# Side-chain swaps in a minibinder against 6-carboxy-5,6,7,8-tetrahydropterin synthase

Target, bacterial 6-carboxy-5,6,7,8-tetrahydropterin synthase: MAGSGEGDRILNQRLFEVKVISSFAAAHNLKDFRGKCENLHGHNWKVEVVLRGESLESNGILVDFGEVKAATREALEEVDHKYLNELPFFSQNNPSSENVARFLFEKLSTKLNTGNRRLLSVSAWESADACATYMEF

Starting minibinder, 67 residues: GNLEKYTPEELESARDVVEVFIKDDGDVDLDALREVAKRVRKNGLSKAADAILDEAYRRKREYEARQ

Predicted complex (target, then binder):
């Protein structure tokens, strides 16, 4: 029966977001529910990286776009021009767009999170109209 | 040719992969496709790797013929 003070504080919170967009191309096989590999496919994944924070640095920015772009490019080097199924993460996790988003989120959060800002989400678009997003609040 | 080496499904798969690595001007990113094929082969999919490279070189020859 504790009060709703936490909820009120959340509703009044002011936030800034920064979004950076990049892409990579790779090949993969998905496994169906029985573990059977489907045919090899390729995708150009569009990747959206969103950071969120409550306050700006003294220069008026949440984070330098160049810093976010560079970290994103570095993480994408692990998947770009690759066969995703051979990467250790994807041996345990079907290389779906959902798991691609989660993989990139885990790589980027260690590089970009500070006490002032956090990685909110990574979205992986496998086509112009289909996207999966991994988020941590 | 490629129709005699591969099933329609194998050709469709290879073309799908190769298309991802065609540049805006129609040129083929052979370095990217060689790397992808190398990794695909390393993981036991040798016929798929062969099909990717055969299709890549076919598209490259088409591009060069137009220059």
């Amino acid at each position: 029966m504790a009060g709703s003070g936490e909820g009120d504080r959340i509703l009044n919170q002011r936030l800034f977001e920064v979004k950076v967009i990049s892409s990579f191309a790779a090949a993969h096989n998905l496994k169906d529910f029985r573990g059977k590999c489907e045919n090899l496919h390729g995708h150009n994944w569009k990747v959206e990286v969103v950071l969120r924070g409550e306050s700006l640095e003294s220069n008026g920015i949440l984070v330098d776009f160049g810093e976010v772009k560079a970290a994103t490019r570095e993480a994408l080097e692990e998947v770009d021009h690759k066969y995703l199924n051979e990467l250790p993460f994807f041996s345990q996790n079907n290389p779906s767009s959902e798991n691609v988003a989660r993989f990139l989120f885990e790589k980027l959060s260690t590089k970009l999170n500070t006490g002032n800002r956090r990685l909110l989400s990574v979205s992986a678009w496998e086509s112009a109209d289909a996207c999966a997003t991994y988020m941590e609040f | 040719g490629n129709l005699e080496k591969y099933t329609p499904e194998e050709l469709e798969s290879a073309r799908d992969v190769v298309e991802v690595f065609i540049k805006d001007d129609g040129d083929v990113d052979l370095d990217a496709l060689r790397e992808v094929a190398k990794r695909v082969r390393k993981n036991g999919l040798s016929k798929a790797a062969d099909a990717i490279l055969d299709e890549a070189y076919r598209r490259k020859r088409e591009y060069e013929a137009r220059q």

Binder helix 1 lies against target Ala25 and the loop and strand running from Leu40 to Asn44. Helix 2 faces the target's His81–Tyr83 loop and nearby Glu86. All structures and binding effects described here come from computation, not experiment. Each trial applies swaps to the incumbent, the best design so far, and is compared with it.

## The polar borders of the site

In trial 1, E35K/R39Y is predicted to bind more weakly than the starting design and is dropped. On helix 2, Tyr39 rests against target Tyr83 and Glu86 but lacks arginine's salt bridge to the latter, while position 35 only grazes target His81. Binder Asp16 and Asn43 also lose hydrogen bonds, so poorer polar pairing may be responsible.

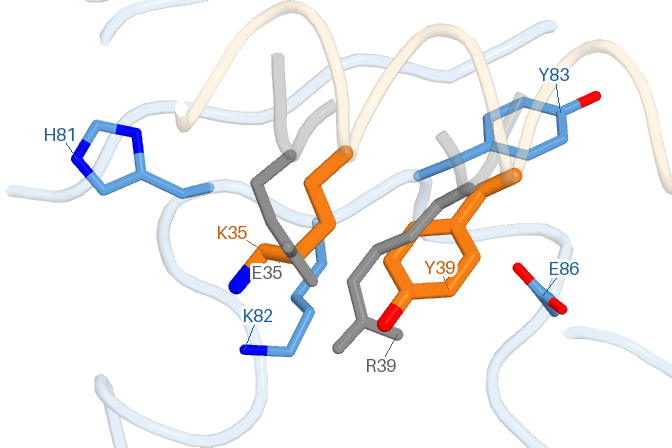
R39Y and E35K beside target His81, Lys82, Tyr83 and Glu86, with old side chains gray, new ones orange and target residues blue. These views use one predicted model apiece and draw its polar contacts as dashes; the text counts only contacts that most of the models share.

Trial 2, D16E/R39N, is predicted to bind more tightly and becomes the incumbent. On helix 1, Glu16 keeps the hydrogen bond to target His41 and adds packing there, though the bond to Gly42's backbone goes. Binder Asn39 gives up the salt bridge, lies against target Tyr83 and Glu86, and removes a positive charge from beside Lys82. Less repulsion could help, but neither swap is isolated.

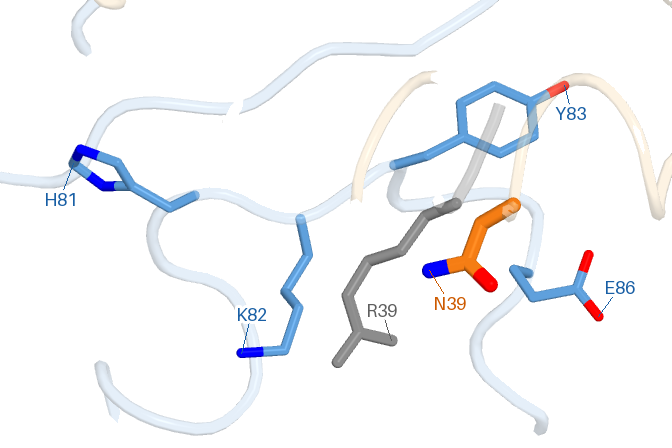
R39N with target His81, Lys82, Tyr83 and Glu86.

With E9Q/E35R, trial 3 is predicted to bind more tightly, and both swaps are carried forward. Gln9 on helix 1 settles against target Asn39, which glutamate hardly reached, and binder Ser13 gains packing on target Leu40. Arg35 has no lasting target contact, although an effect through overall charge remains possible.

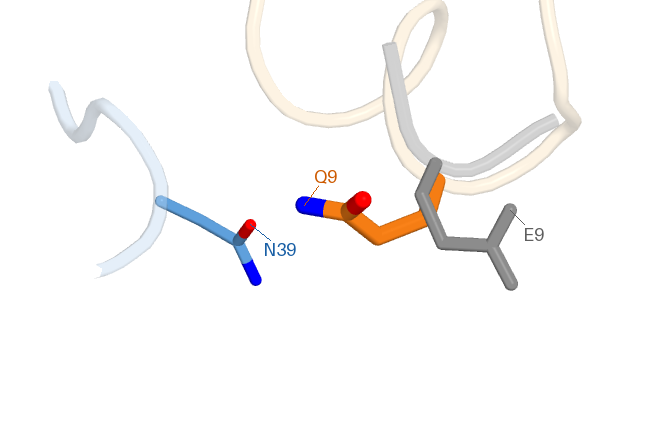
E9Q beside target Asn39.

## Helix 2 and its flanking loops

Trial 4 introduces N43F/L45R, is predicted to bind more weakly and is set aside. Phe43 touches target Tyr83 and Asn85 but cannot supply asparagine's hydrogen bond to Tyr83. In the binder's following loop, Arg45 gains hydrogen bonds to target Asn29 and the Glu38 backbone, apparently without compensating.

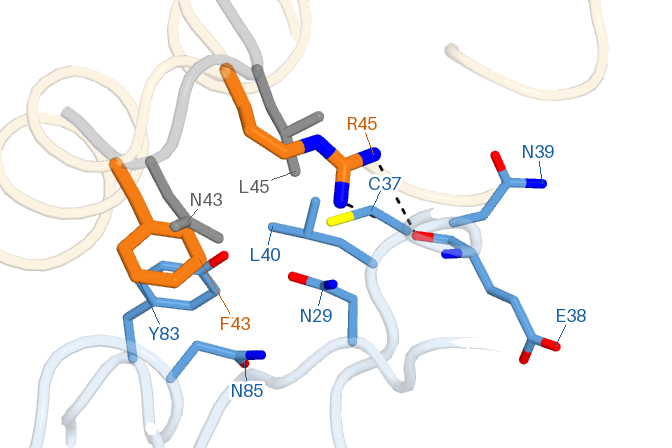
L45R and N43F among target Asn29, Glu38, Tyr83 and Asn85.

Predicted binding is essentially unchanged by I22K/V36T in trial 5, so the incumbent stays. Loop position 22 has no steady partner on the target. Thr36 loosens valine's contact with target Lys82, perhaps offset by a new backbone hydrogen bond between binder Phe21 and target His81.

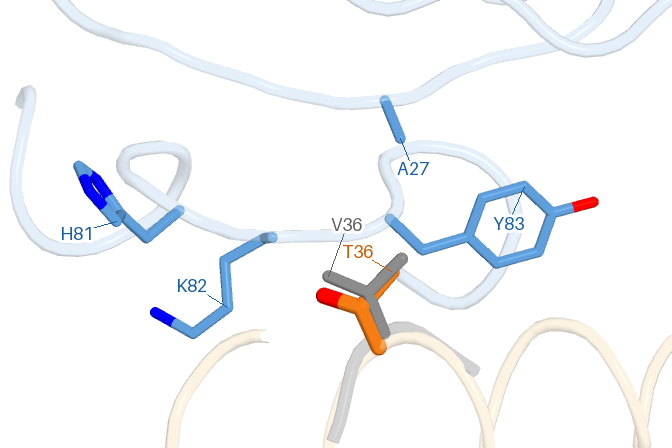
V36T near target Ala27, His81, Lys82 and Tyr83.

Trial 6, Q9N/V40I, is predicted to bind about as tightly as the incumbent and is not adopted. The shorter Asn9 only brushes target Asn39. Ile40 covers target Leu40 and Tyr83 as valine does, suggesting room for an extra methyl group.

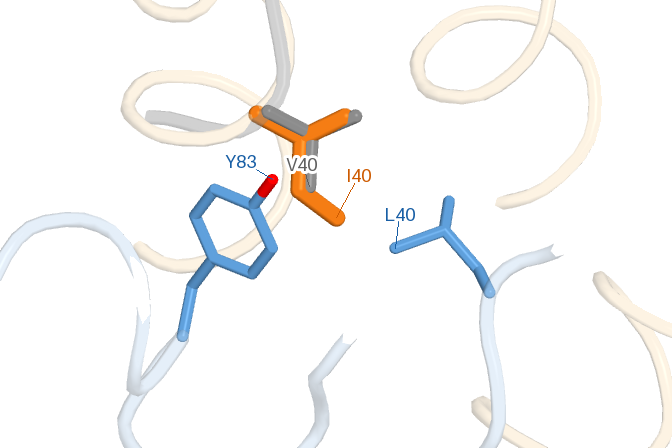
V40I with target Leu40 and Tyr83.

## The central strands and the Glu86 edge

For V17Y/N43W, trial 7, the prediction is much weaker binding. No reliable bound structure emerges, so the new contacts are unknown. Binder Val17 normally sits against target Ala27 and binder Asn43 bonds to target Tyr83; large rings may overcrowd either spot.

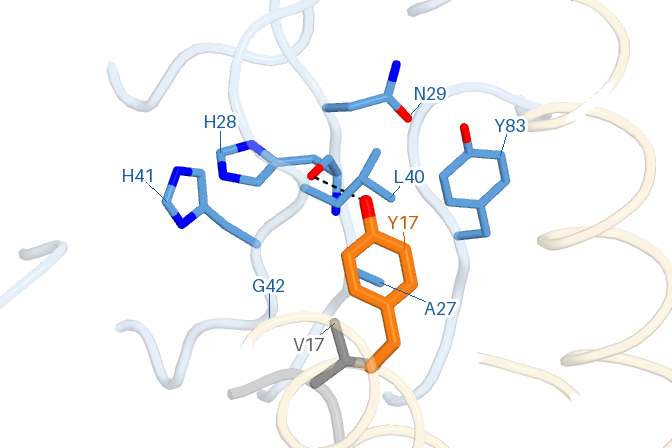
V17Y amid target Ala27, Leu40, His41 and Tyr83.

Trial 8 pairs V17A/F21L and is predicted to bind far more weakly. Ala17 contacts target Leu40 instead of Ala27, while Leu21 trades phenylalanine's contacts with target Ala25, Ala26 and His81 for Ala27 and Lys82. The smaller side chains probably underfill the hydrophobic centre.

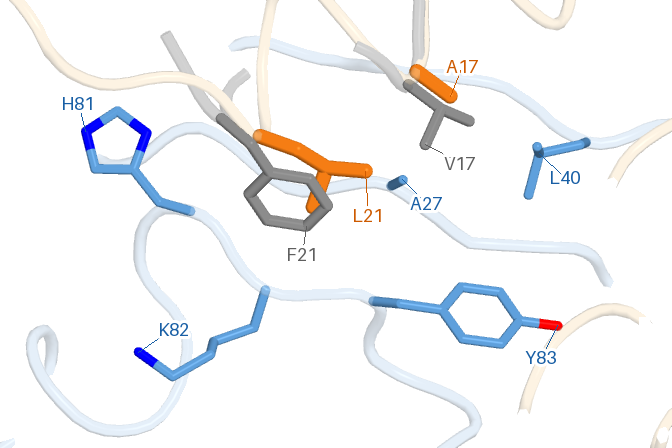
F21L and V17A near target Ala27, Leu40, His81 and Lys82, with the old binder laid onto the new pose.

D27E/N39R, in trial 9, is predicted to bind more weakly. Loop position 27 stays clear of the target. Arg39 still meets target Tyr83 and Glu86 but loses the hydrogen bond that the incumbent's asparagine makes to Glu86, and no salt bridge returns. That loss, with reduced packing by binder Gln9 and Ser13, may explain the decline.

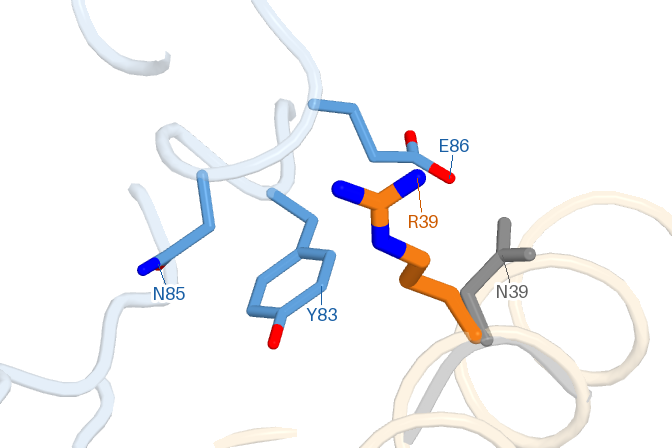
N39R near target Tyr83, Asn85 and Glu86, with the old binder superposed on the new pose.

Trial 10 makes the swaps F21I/V40F, and the design is predicted to bind more weakly. The binder shifts: Ile21 meets target Ala27, Lys82 and Tyr83 in place of the ring's former partners, and Phe40 keeps target Leu40 but exchanges Tyr83 for Asn29. Shape seems to matter here beyond hydrophobicity alone.

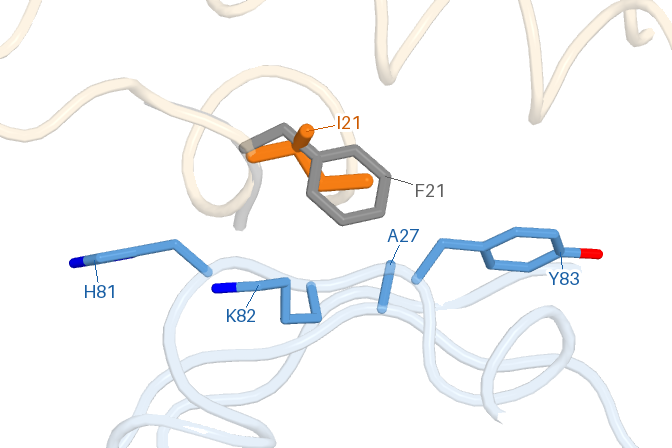
F21I near target Ala27, His81, Lys82 and Tyr83, with the old binder overlaid on the new pose.

In trial 11, V17L/A32S is predicted to bind much more weakly. Leu17 keeps target Ala27 and adds Leu40, and Ser32 on helix 2 stays against target His81. Binder Ser13, Val20 and Phe21 each lose some packing. Leucine's bulk or a partly buried serine hydroxyl could be costly, but the contacts hardly explain so large a drop.

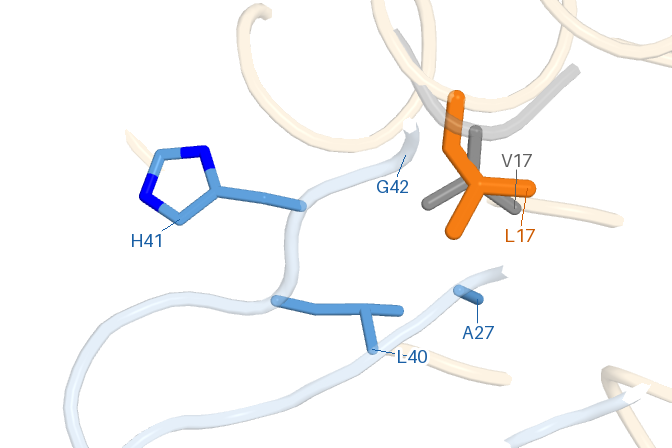
V17L with target Ala27, Leu40, His41 and Gly42.

K23R/N39H leaves predicted binding about level in trial 12, and the trial 3 design remains the incumbent. Loop position 23 makes no persistent target contact. His39 preserves packing against target Tyr83 and Glu86 without the hydrogen bond, so that bond appears dispensable and is unlikely to explain trial 9 alone.

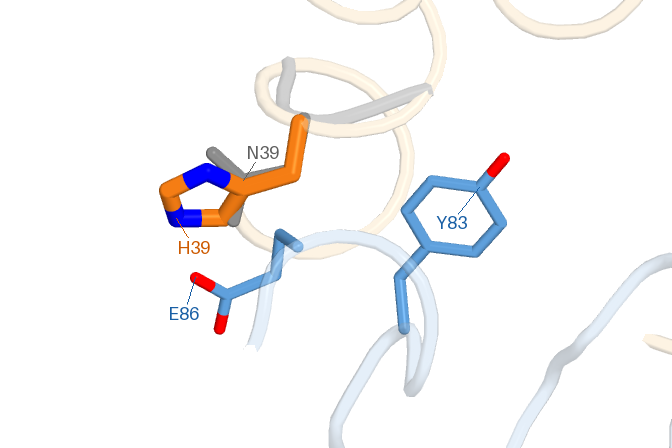
N39H beside target Tyr83 and Glu86.

## Around target His41 and His81

Trial 13, Q9I/E16F, is predicted to bind far more weakly. Hydrophobic side chains replace the polar partners of target Asn39 and His41, and the binder can no longer be placed with confidence. Phenylalanine cannot reproduce glutamate's hydrogen bond to His41, which is one plausible cause.

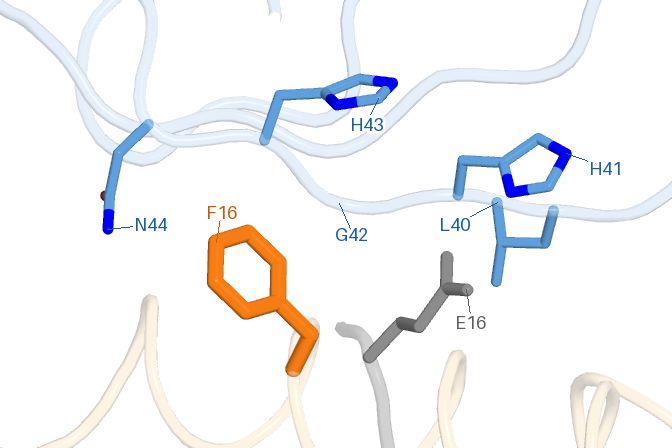
E16F alongside target Leu40 through Asn44.

With E16W/N39L, trial 14 is predicted to bind much more weakly. The swaps remove the groups that hydrogen-bond to target His41 and Glu86, and no dependable pose results. Together with trial 13, this hints that binder position 16 tolerates aromatic bulk poorly, though neither trial isolates it.

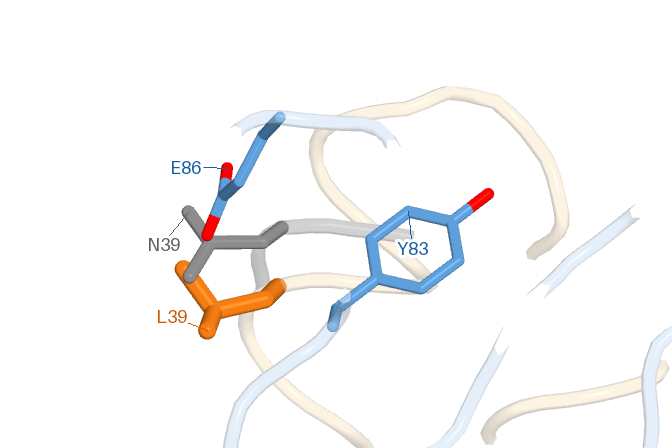
N39L with target Tyr83 and Glu86.

The V17R/F21N design of trial 15 is predicted to bind far more weakly. Its placement is uncertain, but a charge and an amide are probably poor substitutes for the nonpolar groups covering target Ala25 to Ala27, whose side chains offer no polar partners.

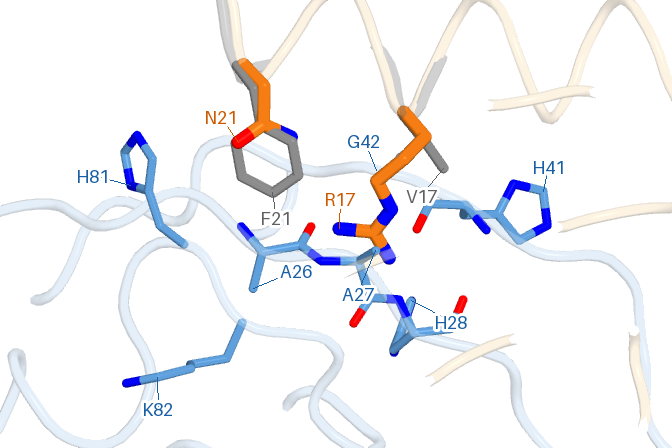
V17R and F21N near target Ala26, Ala27, His41 and His81, with the variant laid onto the earlier design's pose.

Trial 16 combines E16N/V17L, with little change in predicted binding, and the incumbent is retained. Asn16 leans on target His41 and hydrogen-bonds to the Gly42 backbone, while Leu17 spans target Ala27, Leu40 and His41. Leucine can therefore fit, which casts suspicion on A32S in trial 11, unless Asn16 compensates here.

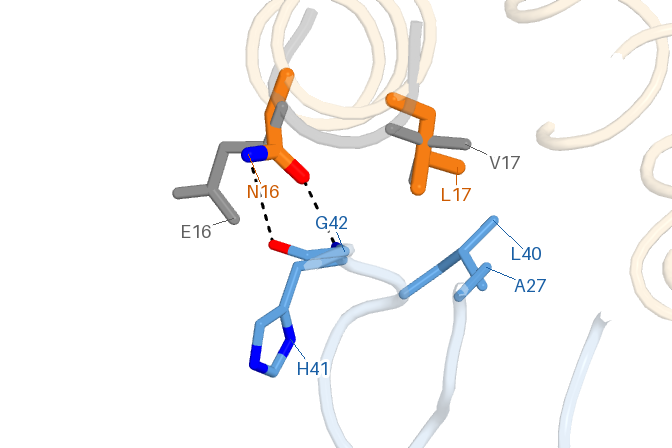
V17L and E16N with target Ala27, Leu40, His41 and Gly42.

In trial 17, F21A/N39S is predicted to bind much more weakly. Ser39 reproduces asparagine's contacts, including the hydrogen bond to target Glu86. Ala21, however, loses target Ala25 and Ala26 and scarcely reaches His81, making the missing ring the likelier cause.

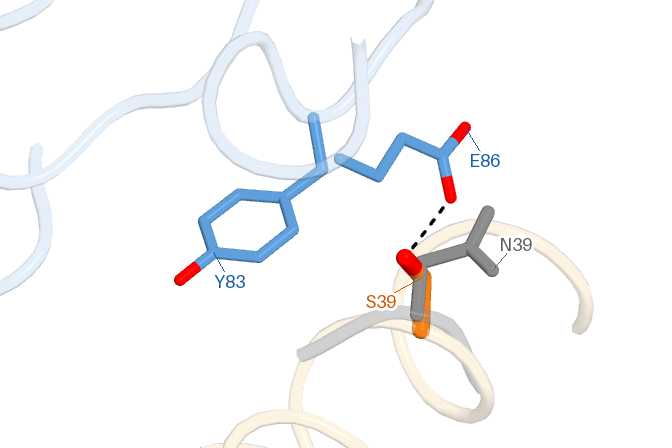
N39S next to target Tyr83 and Glu86.

## Outside the contact surface

Y6F/E55L, in trial 18, is predicted to bind much as the incumbent does and is not kept. Neither loop position 6 nor helix 3 position 55 steadily engages the target before or after, consistent with the lack of effect.

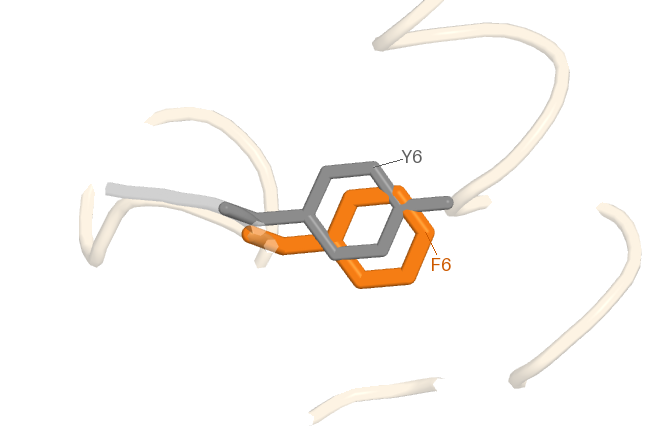
Y6F, with no target residue near enough to draw.

## The interface as a whole

The best design, from trial 3, carries E9Q/D16E/E35R/R39N. Its interface is confidently modelled, and it is predicted to bind more tightly than the start.

Final sequence: GNLEKYTPQELESAREVVEVFIKDDGDVDLDALRRVAKNVRKNGLSKAADAILDEAYRRKREYEARQ

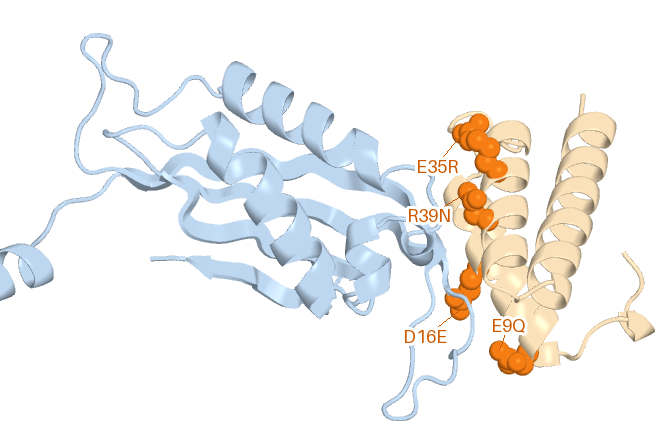
The final complex, with the target pale blue, the binder pale orange and side chains that differ from the start as orange spheres.

Because swaps come in pairs, preferences at single positions are inferences. The predictions favor a closely fitted nonpolar centre: binder Val17, Val20 and Phe21 over target Ala25 to Ala27, binder Ala32 against target His81, and valine or isoleucine at position 40 against target Leu40 and Tyr83. Every design lacking Phe21 is predicted to bind more weakly.

Around this centre, they favor polar binder residues: Gln9 beside target Asn39, Ser13 bonded to the backbone of target Leu40, glutamate or asparagine at 16 by target His41, asparagine or histidine at 39 facing target Glu86, and Asn43 bonded to target Tyr83. They argue against aromatic bulk at binder positions 16, 17, 40 and 43, arginine or tyrosine at 39, and shrinking or charging the central side chains.